Supplementary Note: Stepwise substitutions in a nanobody against a DUF503 domain-containing protein from Planctomycetota

Target, DUF503 domain-containing protein: MVVGVLRIRLGVFEALSLKDKRRVVKSLKDRLAARHNISIAEVDDLDHRQAATLAMAMVANQARYVEGALSKIVDEVRATASASLLDYEIELL
Starting binder, a 114-residue nanobody: QVQLVETGGGLVQPGGSLRLSCTASGFTFSKYSVTWYRQAPGKQRELVAVIIGDGDRTNYTDSVRGRFTISRDNTKNMVYLQMNSLKPEDTAVYYCNVESSGSWGQGTQVTVSS

Backbone model:
């Protein structure tokens, strides 16, 4: 059993308000949750107008599969137009 | 581990210009996002600019838009922040960060004062 955690930091540079940032972040969260077998939440920068930290987790049988699946999510976030991927970290438990 | 080095800071008068450089050793960052942050004493670190990986897509915080330009030279593995029309409120230590690096450099001090 392998649990993988992906933490990402996003910049929403064009957000005009905290509410606007949260709308963009929620849209991304919902898309990732719909396309991947993960549990995902905003876990830091909750009150920052232009930044957000998302964390997500998955469980599988093999470390290589978990690393590959989380890396694919990173690539999808990097390609997202509505928010900028600033940083990420993958940890296997 | 990736090592990040910021250079190009200094003391300038209001309205002046500086170009900051970010280089990374042991890491080819042409396909990764590079972000400039800044931190003034007693304040939290804030976003300044980002250049998104492999493309030229860039973004800026409102207070610097139109004055600062982030760019990348992949042949030298360098990212730059050209800062024009500098104001006293731009005074801070400037840091670059590369996605997935987990590392921060020492930063480079920018002081805008008459």
């Amino acid at each position: 059993m392998v649990v993988g955690v992906l933490r990402i930091r996003l910049g929403v540079f064009e957000a005009l308000s905290l509410k606007d940032k949260r709308r963009v972040v929620k849209s991304l969260k919902d898309r990732l949750a719909a396309r991947h077998n993960i549990s995902i939440a905003e876990v830091d920068d909750l009150d920052h107008r232009q930044a957000a930290t998302l964390a997500m987790a998955m469980v599988a049988n093999q470390a290589r599969y978990v690393e590959g699946a989380l890396s694919k999510i990173v690539d999808e976030v990097r390609a997202t137009a509505s928010a900028s991927l600033l940083d990420y970290e993958i940890e296997l438990l | 581990q990736v090592q990040l080095v910021e250079t190009g800071g200094g003391l300038v008068q209001p309205g002046g210009s500086l170009r900051l450089s970010c280089t990374a050793s042991g890491f080819t960052f042409s396909k990764y996002s590079v972000t400039w942050y800044r931190q003034a004493p007693g304040k939290q670190r804030e976003l300044v600019a980002v250049i998104i990986g492999d493309g030229d897509r860039t973004n800026y915080t409102d207070s610097v838009r139109g004055r600062f330009t982030i760019s990348r030279d992949n042949t030298k593995n360098m990212v730059y922040l050209q800062m024009n029309s500098l104001k006293p409120e731009d005074t801070a230590v400037y840091y670059c960060n590369v996605e997935s690096s987990g590392s921060w450099g020492q930063g480079t001090q920018v002081t805008v004062s008459s």

The site discussed here centers on the target strand running from Ser84 to Glu89. Around it lie Arg9, Gly11 and Ala51 in other strands, Arg78 and Ala79 in a helix, and Phe13, Glu14, Arg49, Gln50, Thr80 and Ala81 in loops. All structures and all effects on binding described below come from computational prediction; none has been measured at the bench. Residues are numbered sequentially along each chain, not by an antibody scheme. The starting nanobody has no reliable predicted placement on the target. Each mutant is built from the best design so far and compared with it.

Mutant 1. p.Gly55Thr + p.Arg57Leu changes two CDR2 positions of the binder. Computationally, this binder compares unfavorably with the best design so far, which stays in place. Neither the old residues nor the new ones have a dependable contact, so the contacts do not explain the result. The pair removes a positive charge and adds a greasy side chain, which may suit a partly polar surface less well.

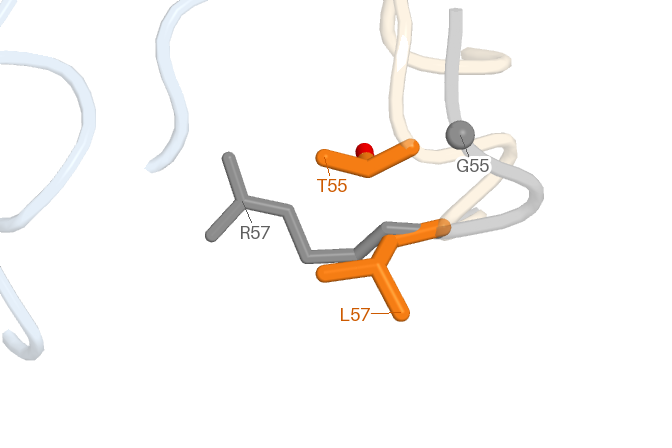
Close-up of p.Gly55Thr + p.Arg57Leu, with the old side chains in gray and the new ones in orange; no target residue (blue) is close enough to be drawn. The close-ups each come from a single predicted structure, whose polar contacts are dashed; the text counts only contacts that most of the models share.

Mutant 2. p.Ser33Glu + p.Glu99Pro alters CDR1 and CDR3. The short version: likely worse binding, and the substitutions are not kept. The model gives no trustworthy placement before or after, so any reason is tentative. The pair moves a negative charge from position 99 to position 33, and proline cannot replace the acid that glutamate offers to a basic residue.

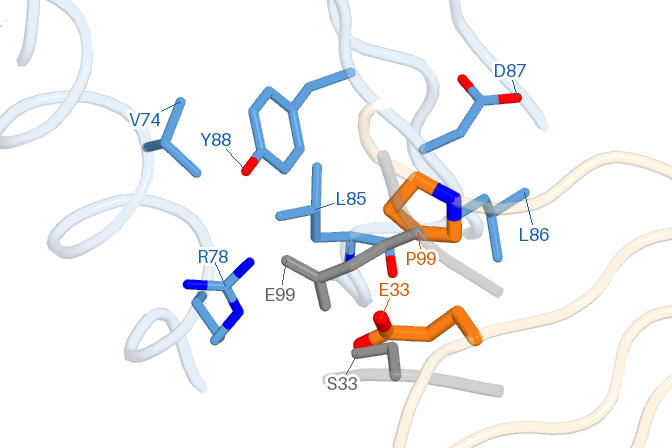
Close-up of p.Ser33Glu + p.Glu99Pro, with target residues including Arg78, Leu85, Leu86, Asp87 and Tyr88.

Mutant 3. p.Ser33Ile + p.Thr35Arg + p.Glu99Asp combines two CDR1 substitutions with one in CDR3. The binder is predicted to underperform the best design so far and is set aside. The interface remains unresolved in the model, and the three effects cannot be separated. One possible factor is the long, charged arginine replacing a small threonine.

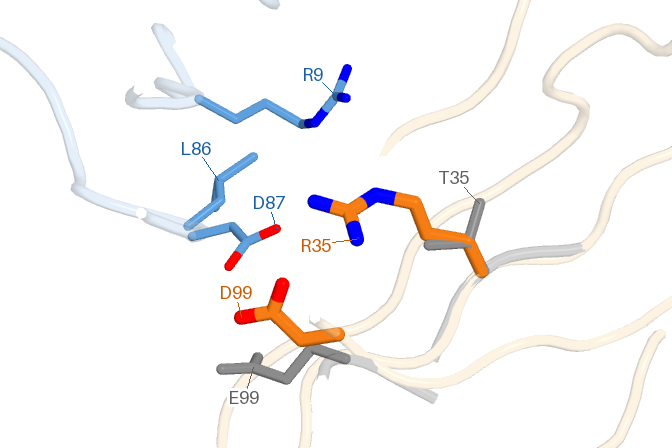
Close-up of p.Thr35Arg + p.Glu99Asp, with target residues Arg9, Leu86 and Asp87.

Mutant 4. p.Ser33Phe + p.Val50Gln + p.Arg57Tyr touches CDR1 once and CDR2 twice. Computationally, it compares unfavorably with the best design so far, which is unchanged. No firm contact exists on either side of the comparison. The set swaps a small polar residue for an aromatic one, a greasy residue for a polar one, and a charged residue for an aromatic one; which of these matters is unknown.

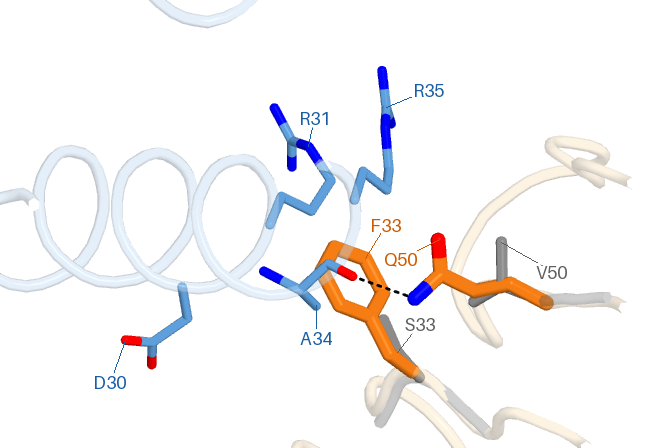
Close-up of p.Ser33Phe + p.Val50Gln, with target residues Asp30, Arg31, Ala34 and Arg35.

Mutant 5. p.Ser33Lys is a single substitution in CDR1. The short version: likely worse binding, so serine stays. This result belongs to position 33 alone, but the predicted placement is too uncertain to show how it arises. The plain difference is a long, positively charged side chain where a short neutral one was, and that may be poorly accommodated.

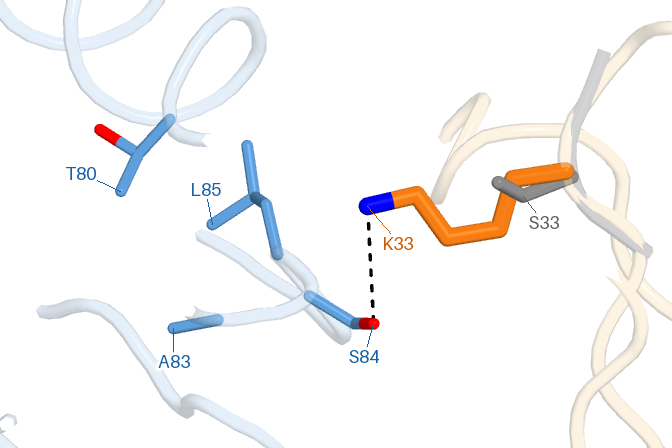
Close-up of p.Ser33Lys, with target residues Thr80, Ala83, Ser84 and Leu85.

Mutant 6. p.Tyr32Leu + p.Thr35Ala changes two CDR1 residues. The binder is predicted to underperform the best design so far, and neither substitution is carried forward. Again no dependable contact is available to compare. Both changes remove a hydroxyl group, so lost polarity is a possible but unproven cause.

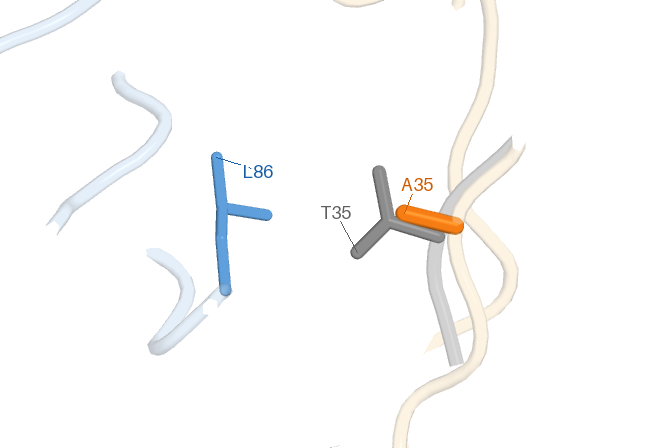
Close-up of p.Thr35Ala, with target residue Leu86.

Mutant 7. p.Ser33Asn + p.Ser100Ala pairs a CDR1 substitution with one in CDR3. Computationally, this binder compares favorably with the best design so far and replaces it. Interpretable contacts now appear: the Asn33 side chain hydrogen-bonds to the backbone of target Leu85, while Ala100 hydrogen-bonds through its own backbone to Asp87 and rests against Tyr88. Asparagine's neutral, polar amide plausibly suits an exposed backbone group, though the gain cannot be divided between the two substitutions.

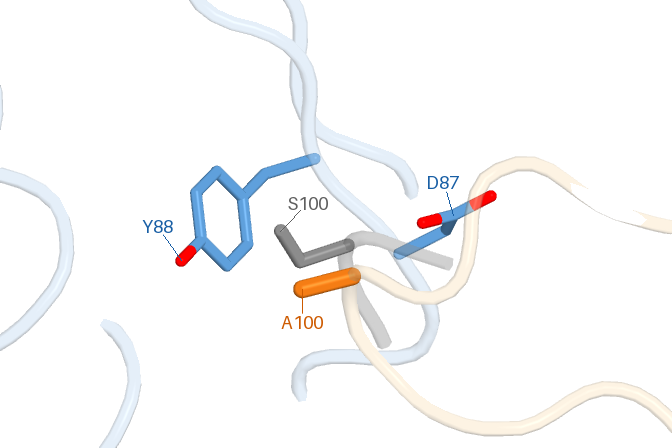
Close-up of p.Ser100Ala, with target residues Asp87 and Tyr88.

Mutant 8. p.Thr35Trp is a single CDR1 substitution. The short version: likely much worse binding, and threonine is retained. In the best design so far, Thr35 sits against target Leu86; with tryptophan, the model loses its reliable placement altogether. The likely reason is size, since tryptophan is far bulkier than the residue it replaces.

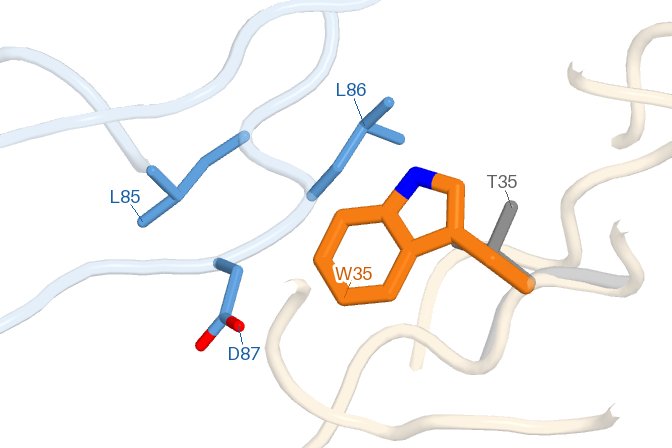
Close-up of p.Thr35Trp, with target residues Leu85, Leu86 and Asp87.

Mutant 9. p.Val50Phe + p.Glu99Phe + p.Ala100Gly spans CDR2 and CDR3. The binder is predicted to underperform the best design so far and is not kept. Beforehand, Val50 covers Phe13 and Leu86, Glu99 forms a salt bridge with Arg78 and lies against Tyr88, and Ala100 contacts Asp87 and Tyr88. None of these survives with confidence. Phenylalanine carries no charge to pair with Arg78, which may contribute, but the three effects remain entangled.

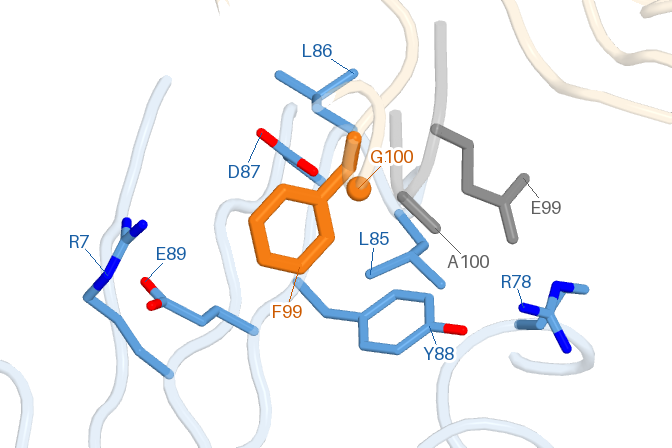
Close-up of p.Glu99Phe + p.Ala100Gly, with target residues including Arg78, Leu86, Asp87 and Tyr88.

Mutant 10. p.Ala100Gly tests that CDR3 substitution by itself. Computationally, it compares favorably with the best design so far and takes its place. Gly100 keeps the backbone hydrogen bond to Asp87, but the packing of residues 99 and 100 against Tyr88 disappears. The listed contacts therefore do not explain the gain. What they do show is that the bond to Asp87 does not need a side chain at position 100.

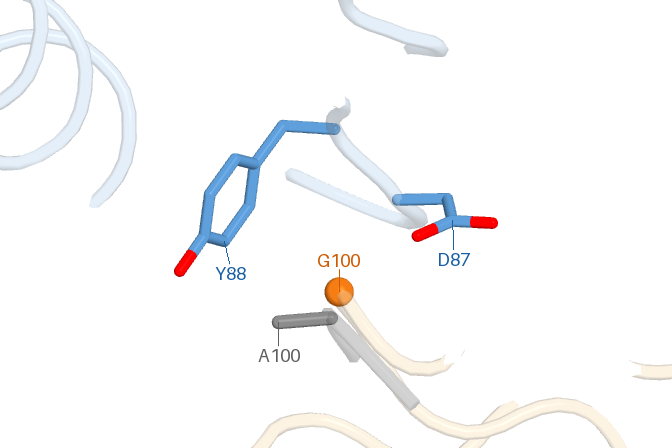
Close-up of p.Ala100Gly, with target residues Asp87 and Tyr88.

Mutant 11. p.Ile52Thr is a single substitution in CDR2. The short version: likely better binding, and Thr52 is carried forward. Ile52 makes only a marginal contact with target Ser84, and Thr52 makes no lasting one. Elsewhere, the Arg57 side chain gains a hydrogen bond to the backbone of Thr80. A greasy isoleucine probably earns little beside a polar serine, so giving it up costs little.

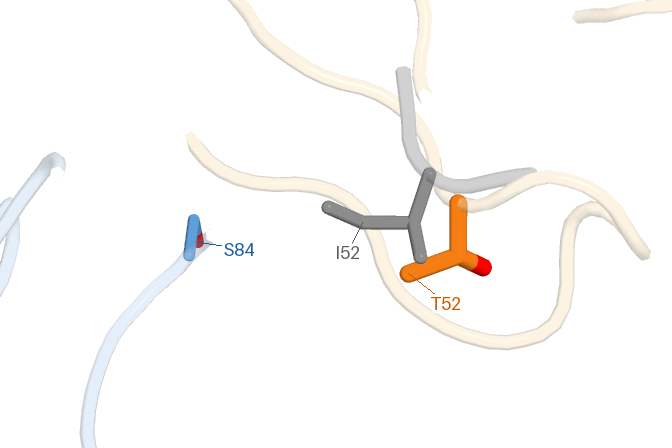
Close-up of p.Ile52Thr, with target residue Ser84.

Mutant 12. p.Lys31Arg exchanges one basic CDR1 residue for another. The binder is predicted to match the best design so far, which stays as it is. Lysine and arginine alike come only marginally near target Arg78. Since both carry the same positive charge as Arg78, neither is likely to gain much there.

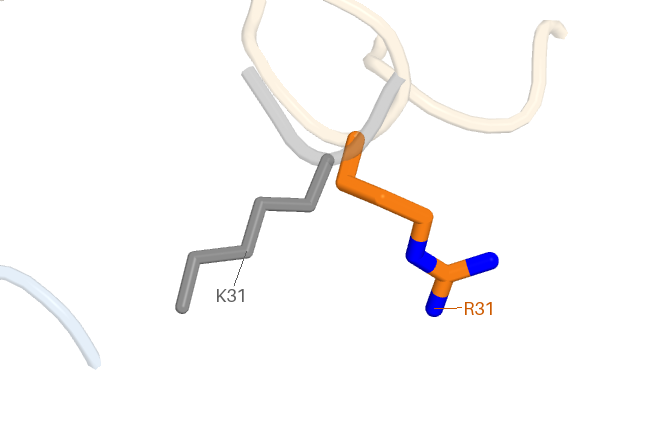
Close-up of p.Lys31Arg; no target residue is close enough to be drawn.

Mutant 13. p.Glu99Asp shortens an acidic CDR3 side chain. Computationally, it compares very unfavorably with the best design so far, and glutamate stays. Glu99 forms a salt bridge with target Arg78 and packs against Arg78, Leu85 and Tyr88; with Asp99, no reliable placement remains. The charge is the same, so the shorter reach of aspartate is the likely problem.

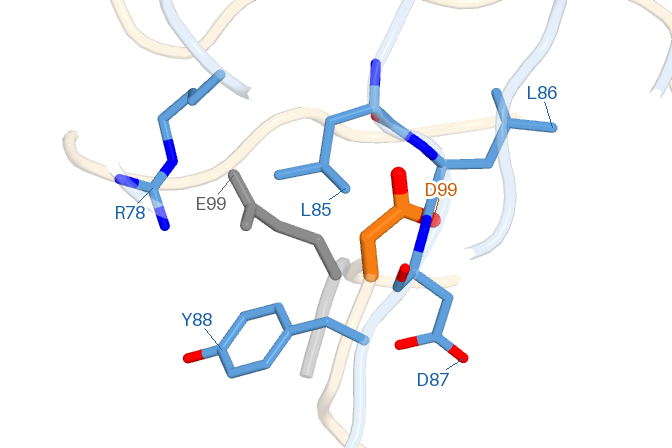
Close-up of p.Glu99Asp, with target residues Arg78, Leu85, Leu86, Asp87 and Tyr88.

Mutant 14. p.Arg57Thr is a single CDR2 substitution. The short version: likely much worse binding, so arginine is retained. The Arg57 side chain hydrogen-bonds to the backbone of target Arg78 and Thr80, whereas Thr57 holds no stable contact. Threonine is probably too short to replace those bonds.

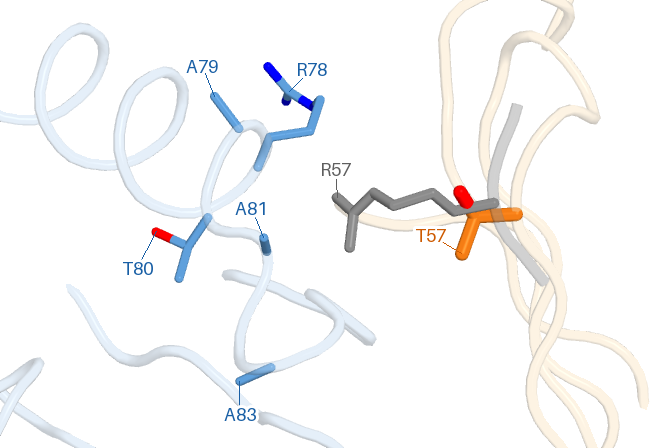
Close-up of p.Arg57Thr, with target residues Arg78, Ala79, Thr80, Ala81 and Ala83.

Mutant 15. p.Asn33Arg + p.Val50Thr joins CDR1 and CDR2 substitutions. The binder is predicted to underperform the best design so far, and neither change is kept. Arg33 preserves the side-chain bond to the Leu85 backbone and adds packing on Leu86, while Thr50 keeps Phe13 and Leu86 but loses Ser84. Nearby, Asp62 gains bonds to Gln50 and Asn97 gains one to Asp87. In exchange, Thr35 leaves Leu86, Arg57 drops its bond to Thr80, and Thr61 drops its bond to Gln50. The balance is mixed, and no single change can be blamed.

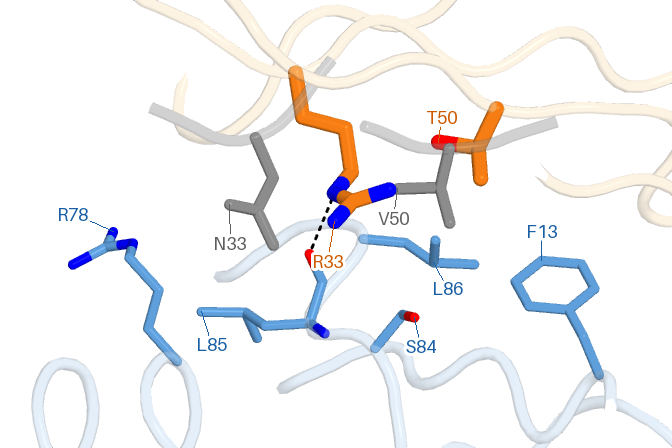
Close-up of p.Asn33Arg + p.Val50Thr, with target residues Phe13, Arg78, Ser84, Leu85 and Leu86.

Mutant 16. p.Arg57Thr + p.Gly100Leu changes CDR2 and CDR3. Computationally, it compares very unfavorably with the best design so far, which remains in place. The Arg57 bonds to the backbone of Arg78 and Thr80 and the Gly100 backbone bond to Asp87 all lose reliable support. Losing Arg57 is a likely cause, because p.Arg57Thr alone is also predicted to be much worse; the share due to leucine is unresolved.

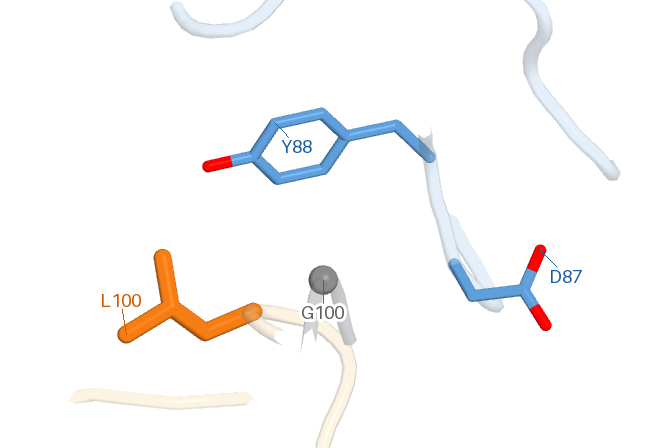
Close-up of p.Gly100Leu, with target residues Asp87 and Tyr88.

Mutant 17. p.Tyr32Lys + p.Gly100Asn + p.Ser101His alters CDR1 once and CDR3 twice. The short version: likely better binding, and all three substitutions are carried forward. Asn100 keeps the backbone hydrogen bond to Asp87 and adds both a hydrogen bond and packing to Tyr88. Lys32 gives up a marginal contact with Arg78, and His101 stays at the fringe of Asp87, as Ser101 does. Asparagine's polar side chain plausibly helps, but the trio is not tested separately.

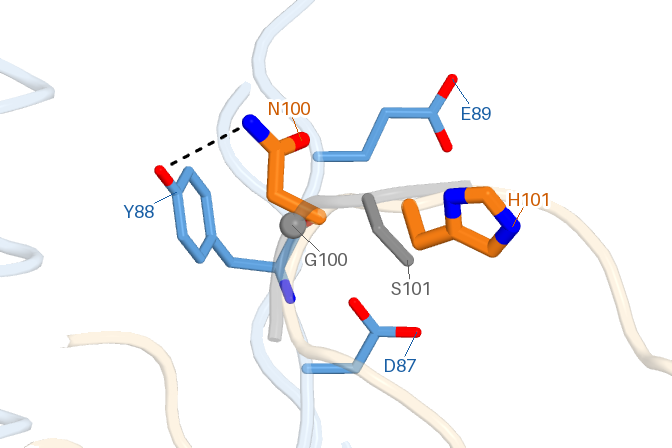
Close-up of p.Gly100Asn + p.Ser101His, with target residues Asp87, Tyr88 and Glu89.

The last mutant is the best design overall. It differs from the starting binder by p.Tyr32Lys + p.Ser33Asn + p.Ile52Thr + p.Ser100Asn + p.Ser101His, is predicted to bind far better, and has a confidently modelled interface.

Final binder: QVQLVETGGGLVQPGGSLRLSCTASGFTFSKKNVTWYRQAPGKQRELVAVITGDGDRTNYTDSVRGRFTISRDNTKNMVYLQMNSLKPEDTAVYYCNVENHGSWGQGTQVTVSS

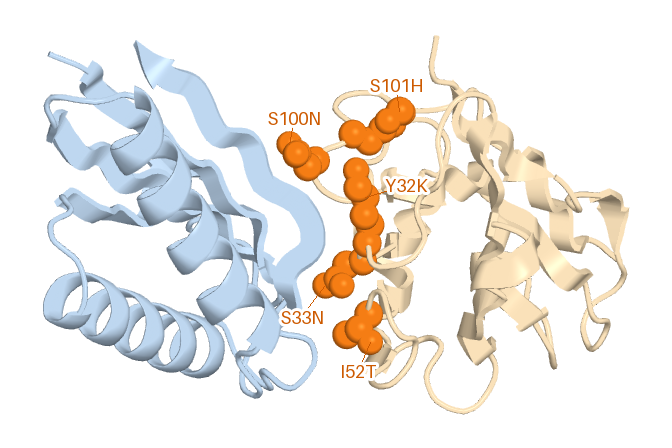
The whole final complex, with the target in pale blue, the binder in pale orange, and the side chains that differ from the starting design as orange spheres.

What this target wants from a binder, as far as the predictions go, is a set of polar and charged anchors around a small greasy patch. Position 99 favors glutamate, which pairs with target Arg78 and lies against Tyr88; even aspartate is predicted to be much worse. Position 57 favors arginine, whose side chain reaches the backbone of Arg78 and Thr80; threonine alone is much worse, and leucine and tyrosine appear only in losing combinations.

Position 33 favors asparagine, bonded to the Leu85 backbone. Lysine fares worse than the original serine, while arginine keeps the bond but is tested only alongside p.Val50Thr. Position 35 favors a compact threonine against Leu86, and tryptophan is best avoided. Position 50 appears to suit valine, which covers Phe13 and Leu86 together with the framework residue Leu47; its replacements all lose, but never in isolation.

Position 100 uses its backbone to hold Asp87. Glycine is preferred to alanine there, and asparagine, which adds contacts to Tyr88, belongs to the winning trio. At position 52, threonine is preferred to isoleucine, while at position 31 lysine and arginine are interchangeable. Asn59 against Phe13, Thr61 bonded to Gln50, and Asp62 paired with Arg49 complete the modelled interface; none of the three is varied, so keeping them is the cautious choice.